The binder covered a patch of two helices and a loop on a TusA-family sulfurtransferase from Natrialbaceae, a surface with a hydrophobic centre and charged edges. The binder was a nanobody, numbered here sequentially along its chain. All structures and outcomes below were computed, and none was measured.

Target sequence: MTDARNPDVTIDSRDASCPGPLIDLIGKVKGLDAGTVVELQPTERNSTTDVPEWLEEAGYDLVDIEERNEYWSIYLEVN

Starting nanobody: QVQLVESGGGLVQAGGSLRLSCAASGSFSEFLGMGWYRQAPGKQRELVAAIISDIFINYADSVKGRFTISRDNAKNTVYLQMNSLKPGDTAVYYCNLSVLEGDEIVQYWGQGTQVTVSS

Predicted starting complex, target first:
Amino acid sequence: MTDARNPDVTIDSRDASCPGPLIDLIGKVKGLDAGTVVELQPTERNSTTDVPEWLEEAGYDLVDIEERNEYWSIYLEVN
Amino acid sequence: QVQLVESGGGLVQAGGSLRLSCAASGSFSEFLGMGWYRQAPGKQRELVAAIISDIFINYADSVKGRFTISRDNAKNTVYLQMNSLKPGDTAVYYCNLSVLEGDEIVQYWGQGTQVTVSS
Repeated sequence: MTDARNPDVTIDSRDASCPGPLIDLIGKVKGLDAGTVVELQPTERNSTTDVPEWLEEAGYDLVDIEERNEYWSIYLEVN
Repeated sequence: QVQLVESGGGLVQAGGSLRLSCAASGSFSEFLGMGWYRQAPGKQRELVAAIISDIFINYADSVKGRFTISRDNAKNTVYLQMNSLKPGDTAVYYCNLSVLEGDEIVQYWGQGTQVTVSS
């Protein structure tokens, strides 16, 4: 079993196509306290490059990316 | 309440160019993203290009290098410059605006504008 963080918030974007997962993330993190760990669950591989790029530009910390059976788990920390 | 007004579609020969415009009127709390989607007959709607959080621009692979999205923040208007058009670009093009209203993400859609590319 991989050692992913225990997320405080999980955003299920498995029904969304790009850029839906990123929009969901941006909308959700605006209301979260610093230190909150968020898991985003996209189904498209593009999210594994687009989300980290946005996190860097926005100043959030990427924690981990885990490939699951039919989706990815992207973990980030609000600061 | 927000309304989206699209313009610029039409018929063009392959290799030609069109410029789409989408103006958002009304007021909304917080901008998240604005862009263009398209739907060809018998196909699902797909992303063409979007500006997200005024930082990130996302293009479909099939249009990279040919289409350019831009936004005029003063007018809440997004533009799509479409160059080197191919018959495969034929579709109804829809404008989308995503905003944060309270704790909810709200999406607004235009009526769609037809783009037809003849060979």

At the outset, the nanobody's framework residues Tyr37 and Leu47 rested on target Pro19. CDR1 and CDR3 lay along the helix bearing target Ile23 and Lys30, while CDR2 reached towards the acidic Asp50, Glu53 and Glu57. Each round altered the parent sequence, meaning the best design so far. Substitutions always refer to nanobody residues.

The first round, Glu30→Phe/Leu32→Phe/Phe56→Leu, replaced a salt bridge to target Lys30, a leucine on Ile23 and Gly27, and a ring against Leu22, Asp50 and Glu53. The variant was expected to fall short of the parent sequence in binding. It could not be placed reliably on the target, so the individual effects remained unknown.

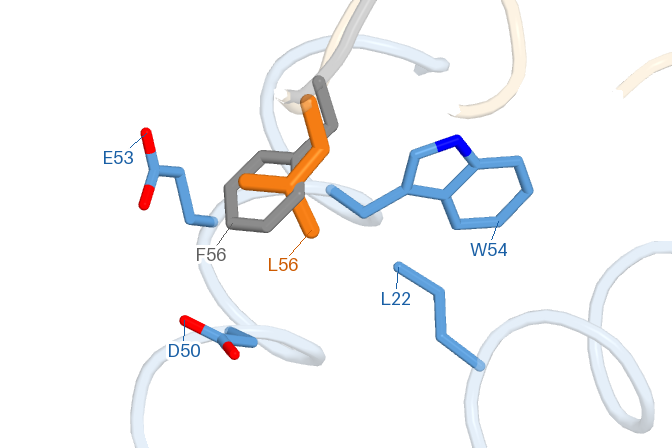
Phe56→Leu near target Leu22, Asp50, Glu53 and Trp54, with the old side chain gray, the new one orange and the target's residues blue. The close-ups each come from a single predicted structure, whose polar contacts are dashed; the text follows the consensus of the predictions, so the two can differ.

Next came Ile52→Leu/Asn58→Ile/Val99→Ala. Ile52 had touched target Pro19, Leu22 and Ile23, Asn58 had hydrogen-bonded to Asp50, and Val99 had no steady partner. Interaction was predicted to be favoured, and the variant became the parent sequence. Leu52 traded Pro19 for Ile26, Ile58 met Cys18, and the nanobody's Ser53 gained a hydrogen bond to target Trp54. Broader hydrophobic packing probably outweighed the lost bond to Asp50.

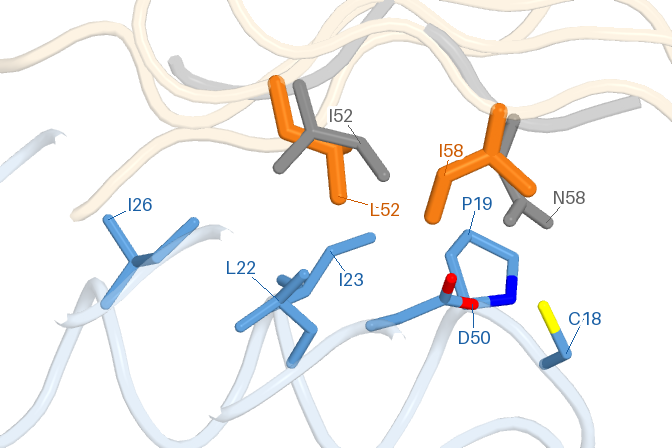
Ile52→Leu/Asn58→Ile beside target Cys18, Leu22, Ile23, Ile26 and Asp50.

Leu32→Lys/Phe56→Ser/Leu100→Thr altered two leucines that lay on target Gly27 and Lys30, and the ring spanning Leu22, Trp54 and the acidic edge. Of the two designs, the parent sequence was by far the better predicted binder. No dependable pose emerged, plausibly because three hydrophobic contacts had turned polar at once.

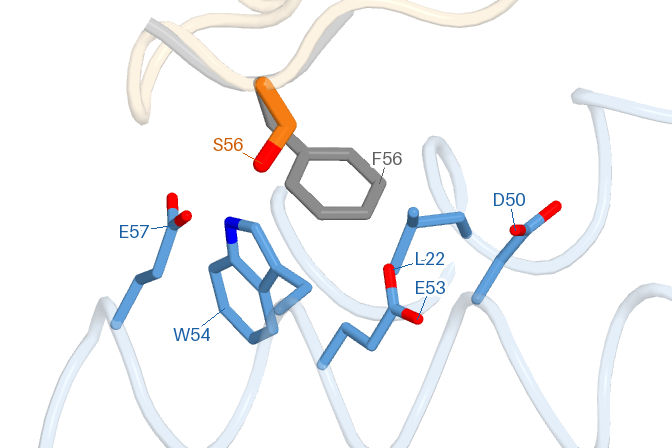
Phe56→Ser, laid onto the earlier pose, near target Leu22, Glu53 and Trp54.

In Leu52→Val/Ser98→Ala/Leu100→Gln, the outgoing residues had covered target Leu22, Ile23 and Ile26 from position 52, Ile23 from 98, and Gly27 and Lys30 from 100. Modelled binding suffered. Ala98 kept its contact, but Val52 no longer reached Ile26, Gln100 retained only Gly27, and the nanobody's Leu32 came away from the helix. Thinner packing was the likely cost.

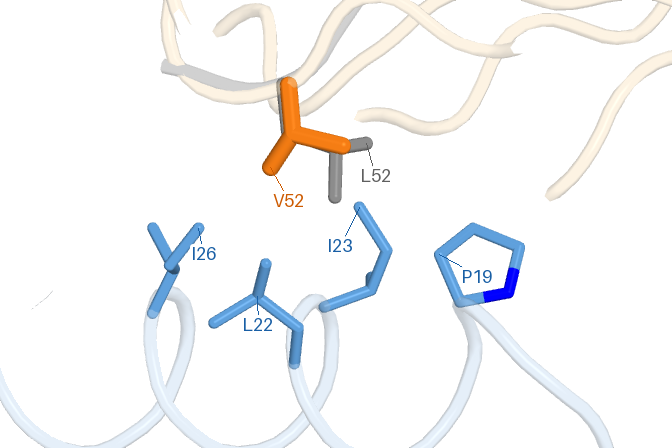
Leu52→Val beside target Leu22, Ile23 and Ile26.

Ile55→Glu/Leu100→Ala/Ile105→Pro replaced a residue grazing target Glu57, the leucine on Gly27 and Lys30, and an isoleucine on Ile23 and Asp24. The combination was predicted to be detrimental to binding. Glu55 and Ala100 found no steady partner, and Pro105 only brushed the helix. CDR3 seemed to have lost much of its grip, and Glu55 may have been repelled by Glu57.

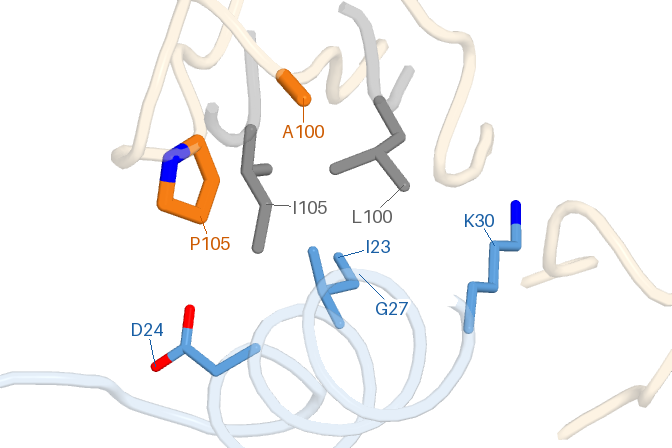
Ile105→Pro/Leu100→Ala opposite target Ile23, Asp24, Gly27 and Lys30.

Leu32→Arg/Leu100→Tyr changed both leucines on target Gly27 and Lys30, the first of which also touched Ile26. Binding was expected to decrease. The pose shifted, leaving Tyr100 against target Asp24, Gly27 and Lys28 and Arg32 with only a glancing contact. The nanobody's Glu30 lost its salt bridge, suggesting that a long cation or a bulky ring fitted poorly beside target Lys30.

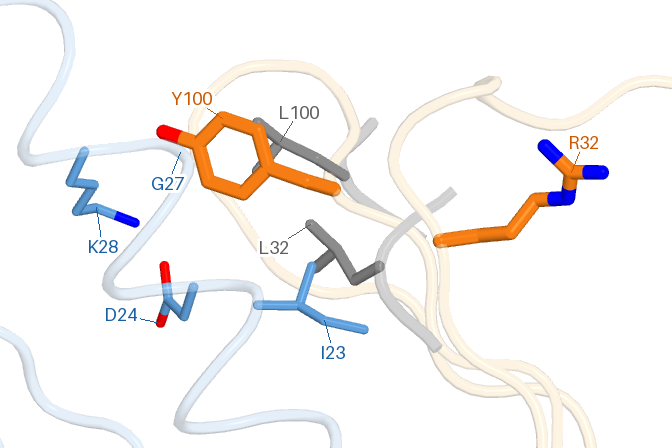
Leu100→Tyr/Leu32→Arg near target Ile23, Asp24, Gly27 and Lys28, with the old binder laid onto the new pose.

Ile105→Lys/Gln107→Tyr involved the isoleucine on target Ile23 and Asp24 and a glutamine that skimmed Ile23. The variant was expected to bind about as well as the parent sequence, which was retained. Lys105 stayed on Ile23 and formed a salt bridge with Asp24, while Tyr107 remained peripheral. An exposed ion pair often gains little, since both charges must shed water.

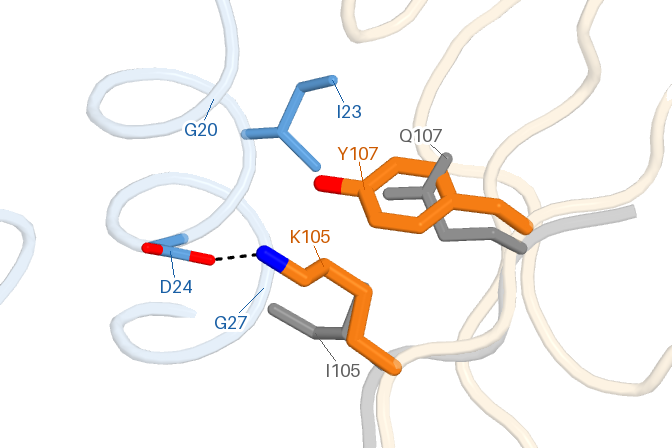
Ile105→Lys/Gln107→Tyr near target Gly20, Ile23 and Asp24.

Ser53→Gly/Glu101→Gly/Gly102→Asp removed the serine bonded to target Trp54 and changed two CDR3 residues without steady contacts. The predicted interaction was essentially unaffected, and the variant was set aside. Gly53 merely grazed Ile26 and the other two stayed clear of the target, so the serine's hydrogen bond appeared dispensable.

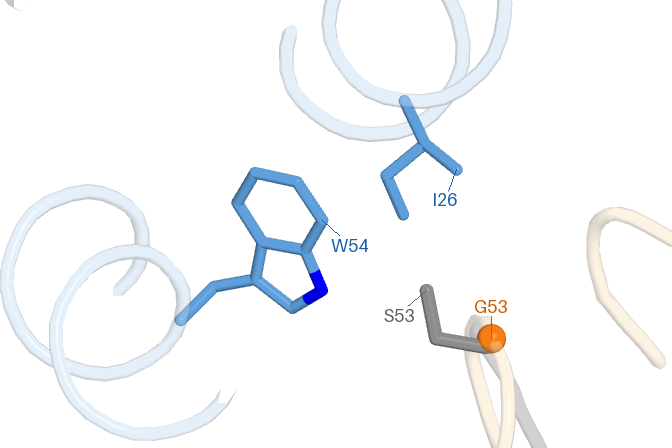
Ser53→Gly beside target Ile26 and Trp54.

Leu52→Val/Ser53→Gly shortened the leucine on target Leu22, Ile23 and Ile26 along with the serine on Trp54. Neither design was clearly the better binder in the prediction, so the parent sequence stayed. This time Val52 held all three contacts and added Pro19. Valine could evidently fit, which hinted that the fourth round's loss owed more to its other substitutions.

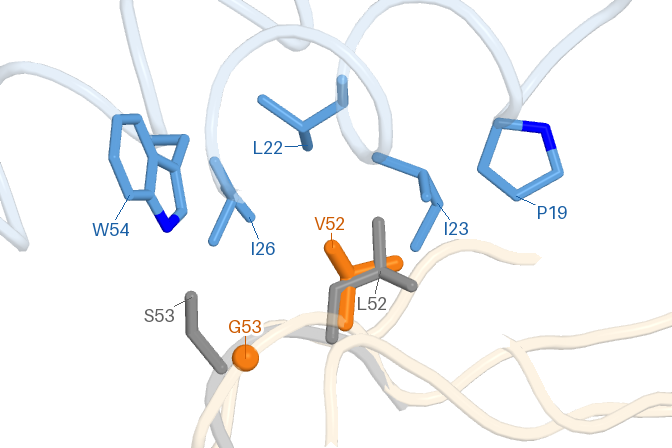
Leu52→Val/Ser53→Gly among target Pro19, Leu22, Ile23, Ile26 and Trp54.

Leu52→Ile/Ile55→Gly/Ala99→Ser changed the same leucine, the isoleucine grazing target Glu57, and an alanine outside the interface. Computed binding was little changed, and nothing was carried forward. Ile52 kept Ile23 and Ile26, while the nanobody's Ile58 took over Leu22 and its Tyr37 bonded to the backbone of target Pro19. Neighbours apparently compensated for the lost packing.

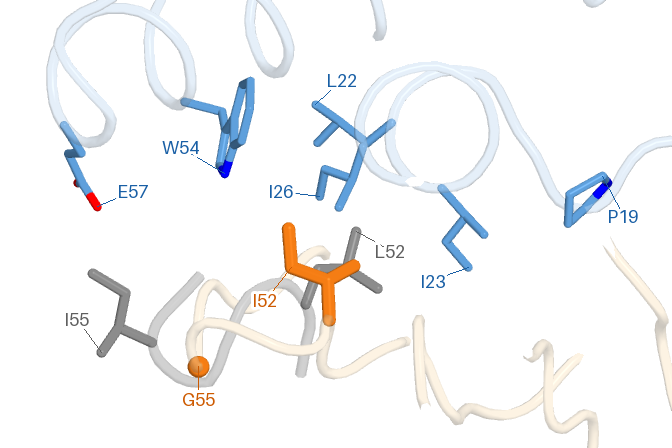
Leu52→Ile/Ile55→Gly near target Leu22, Ile23, Ile26 and Glu57.

Leu32→Ile/Leu52→Tyr/Ser53→Thr altered the two leucines that shared target Ile26 and the serine on Trp54. The set was predicted to harm binding. Tyr52 covered the hydrophobic centre and Thr53 preserved the hydrogen bond, but Ile32 lost Gly27 and Lys30. That loss, or crowding by the tyrosine, may have been responsible.

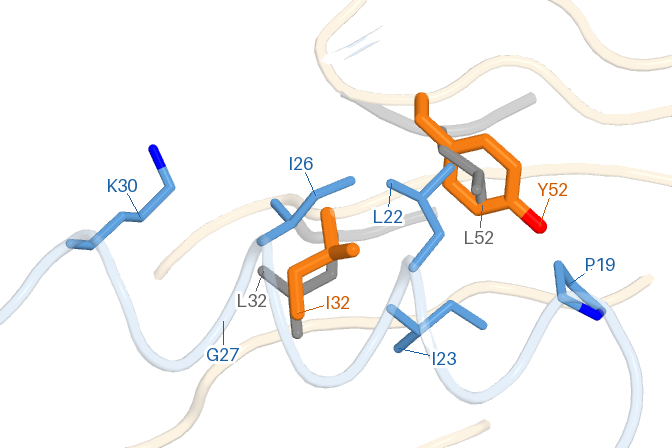
Leu52→Tyr/Leu32→Ile against target Pro19, Ile23, Ile26, Gly27 and Lys30.

Ser53→Asp/Ile55→Ser/Gly102→Ser again changed the residues bonded to target Trp54 and grazing Glu57, plus a glycine with no steady contact. Binding was expected to increase, and this variant became the parent sequence. Asp53 kept the bond to Trp54, lay against Ile26 and added a salt bridge to Lys30, while Ser55 hydrogen-bonded to Glu57. A carboxylate serving both an indole NH and a lysine offered a plausible explanation, although its effect was not isolated.

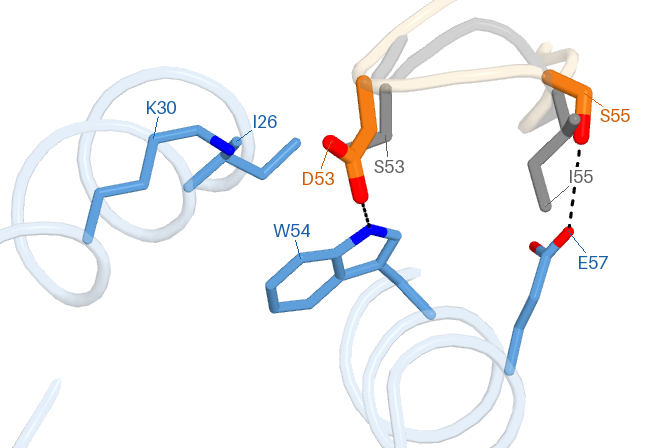
Ser53→Asp/Ile55→Ser with target Ile26, Lys30, Trp54 and Glu57.

Leu52→Tyr/Phe56→Leu/Leu100→Phe replaced the leucine on the hydrophobic centre, the ring on target Leu22, Glu53 and Trp54, and the leucine on Gly27. The variant was expected to fall far short of the parent sequence. Tyr52 extended to Trp54, and Leu56 left the ring's site for target Glu57 and Ala58. Phe100 gained no new partner. Moving bulk from position 56 to 52 probably spoiled the fit of CDR2.

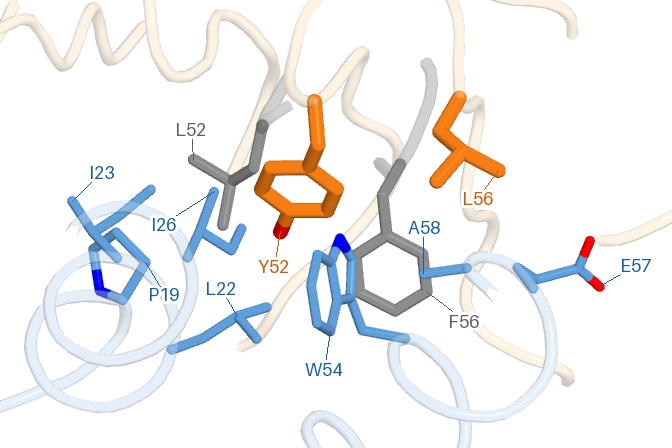
Leu52→Tyr/Phe56→Leu near target Leu22, Ile26, Trp54, Glu57 and Ala58.

Glu30→Asp/Leu52→Ile/Asp53→Gly changed both acids paired with target Lys30, together with the leucine on Leu22, Ile23 and Ile26. Interaction was predicted to be disfavoured. Ile52 kept those contacts, but the shorter Asp30 scarcely reached Lys30 and Gly53 could bond to neither Lys30 nor Trp54. Losing both salt bridges was the likeliest cause.

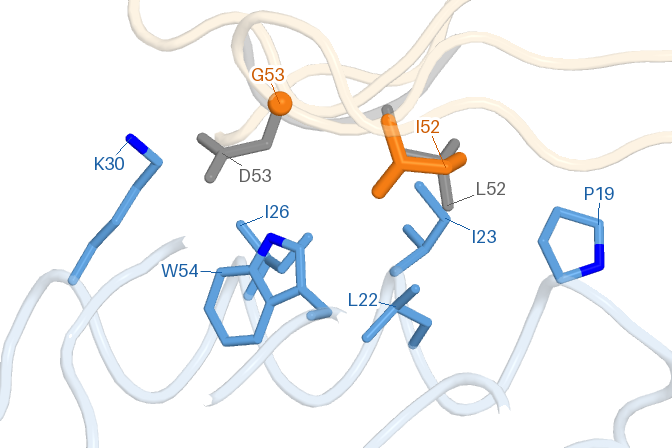
Leu52→Ile/Asp53→Gly near target Ile23, Ile26, Lys30 and Trp54.

Leu52→Trp/Asp53→Glu/Phe56→Thr acted on the CDR2 residues that together held target Leu22, Ile23, Ile26, Lys30, Glu53 and Trp54. The parent sequence was the better predicted binder by a wide margin. The variant had no credible placement, perhaps because tryptophan overfilled one site while threonine left another empty.

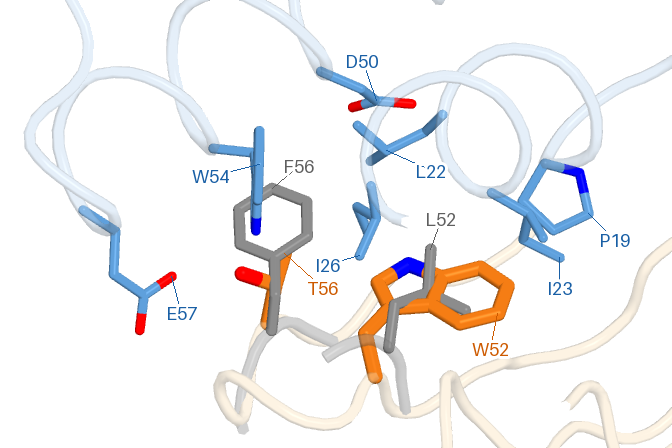
Leu52→Trp/Phe56→Thr, laid onto the earlier pose, near target Leu22, Ile23, Ile26 and Trp54.

Glu30→Asp/Leu32→Ser/Ile58→Lys altered a salt bridge to target Lys30, the leucine now stretching from Ile23 to Lys30, and the isoleucine on Asp50. Modelled binding suffered greatly. Lys58 paired with Asp50 and bonded to Thr49, but the pose shifted, Asp30 and Ser32 all but left the target, and the framework lost its packing on Pro19. The new polar bonds apparently could not replace those anchors.

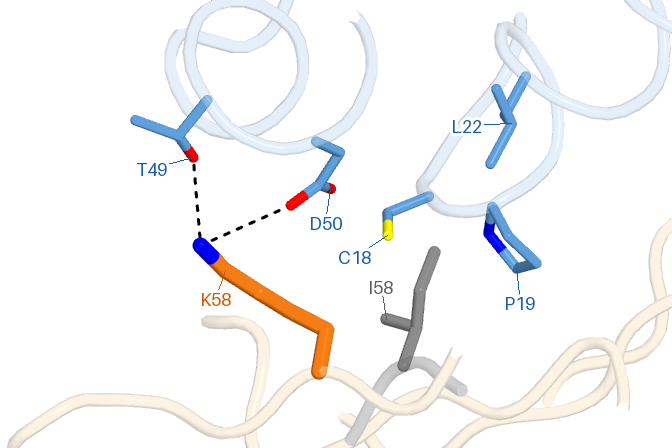
Ile58→Lys beside target Cys18, Thr49 and Asp50.

Leu52→Val/Asp53→Gly/Asp103→Gly changed the central leucine, the aspartate linking target Lys30 and Trp54, and a CDR3 residue with no steady partner. The combination was predicted to weaken binding. Val52 exchanged Ile26 for Pro19, and Gly53 made neither polar bond. Valine and glycine at 52 and 53 had been neutral when they replaced leucine and serine, which pointed to Asp53 as the important loss.

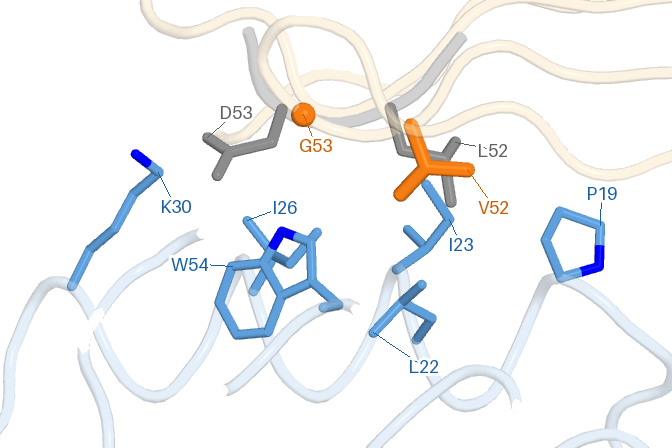
Leu52→Val/Asp53→Gly near target Pro19, Ile26, Lys30 and Trp54.

Phe28→Tyr/Ala50→Ile changed two residues that had no steady contact with the target. Binding was expected to increase, and both substitutions were kept. Tyr28 remained outside the interface, whereas Ile50 reached target Pro19 and the nanobody's Phe56 regained Glu57. The larger aliphatic side chain probably filled spare room against the proline ring.

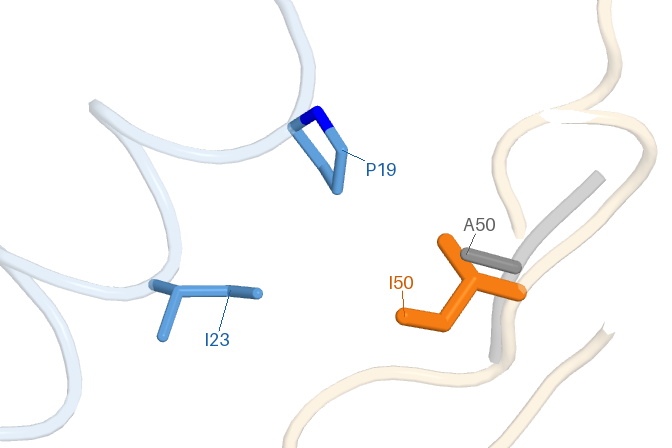
Ala50→Ile beside target Pro19 and Ile23.

That variant was the best overall, carrying Phe28→Tyr/Ala50→Ile/Ile52→Leu/Ser53→Asp/Ile55→Ser/Asn58→Ile/Val99→Ala/Gly102→Ser. It was predicted to bind far better than the starting nanobody, though its modelled interface was only moderately certain.

Final nanobody: QVQLVESGGGLVQAGGSLRLSCAASGSYSEFLGMGWYRQAPGKQRELVAIILDDSFIIYADSVKGRFTISRDNAKNTVYLQMNSLKPGDTAVYYCNLSALESDEIVQYWGQGTQVTVSS

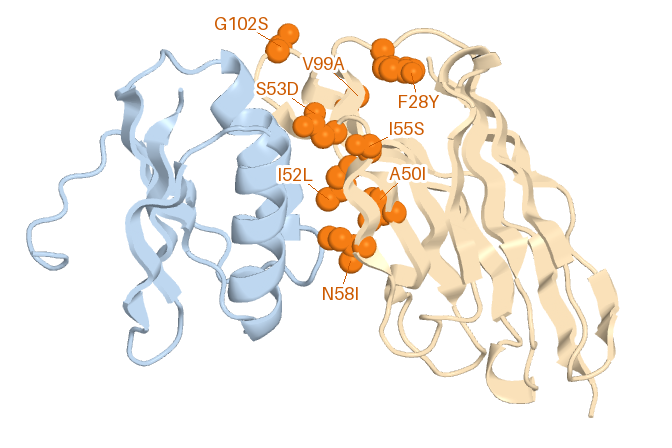
The final complex, with the target pale blue, the binder pale orange and the side chains that differ from the start as orange spheres.

On this target, the predictions favoured close hydrophobic packing with acids placed around Lys30. The nanobody's Tyr37, Leu47 and Ile50 enclosed target Pro19, and Ile58 lay on Cys18 and Asp50. Position 52 suited a medium aliphatic side chain over Leu22, Ile23 and Ile26, while position 56 suited phenylalanine against Leu22, Trp54 and the acidic edge. Leu32 and Leu100 covered the flat stretch at target Gly27, and position 105 accepted isoleucine or lysine over Ile23 and Asp24. The nanobody's Glu30 and Asp53 both engaged target Lys30, with Asp53 also bonding to Trp54.

The predictions argued against aromatic bulk at position 52, a smaller side chain at 56, replacing the leucines at 32 and 100, and giving up either salt bridge to target Lys30. Because substitutions always came in groups, these preferences were inferred from recurring patterns. New salt bridges to target Asp24 or Asp50 came with no predicted gain, and the one to Asp50 did not rescue a design that had lost its central packing.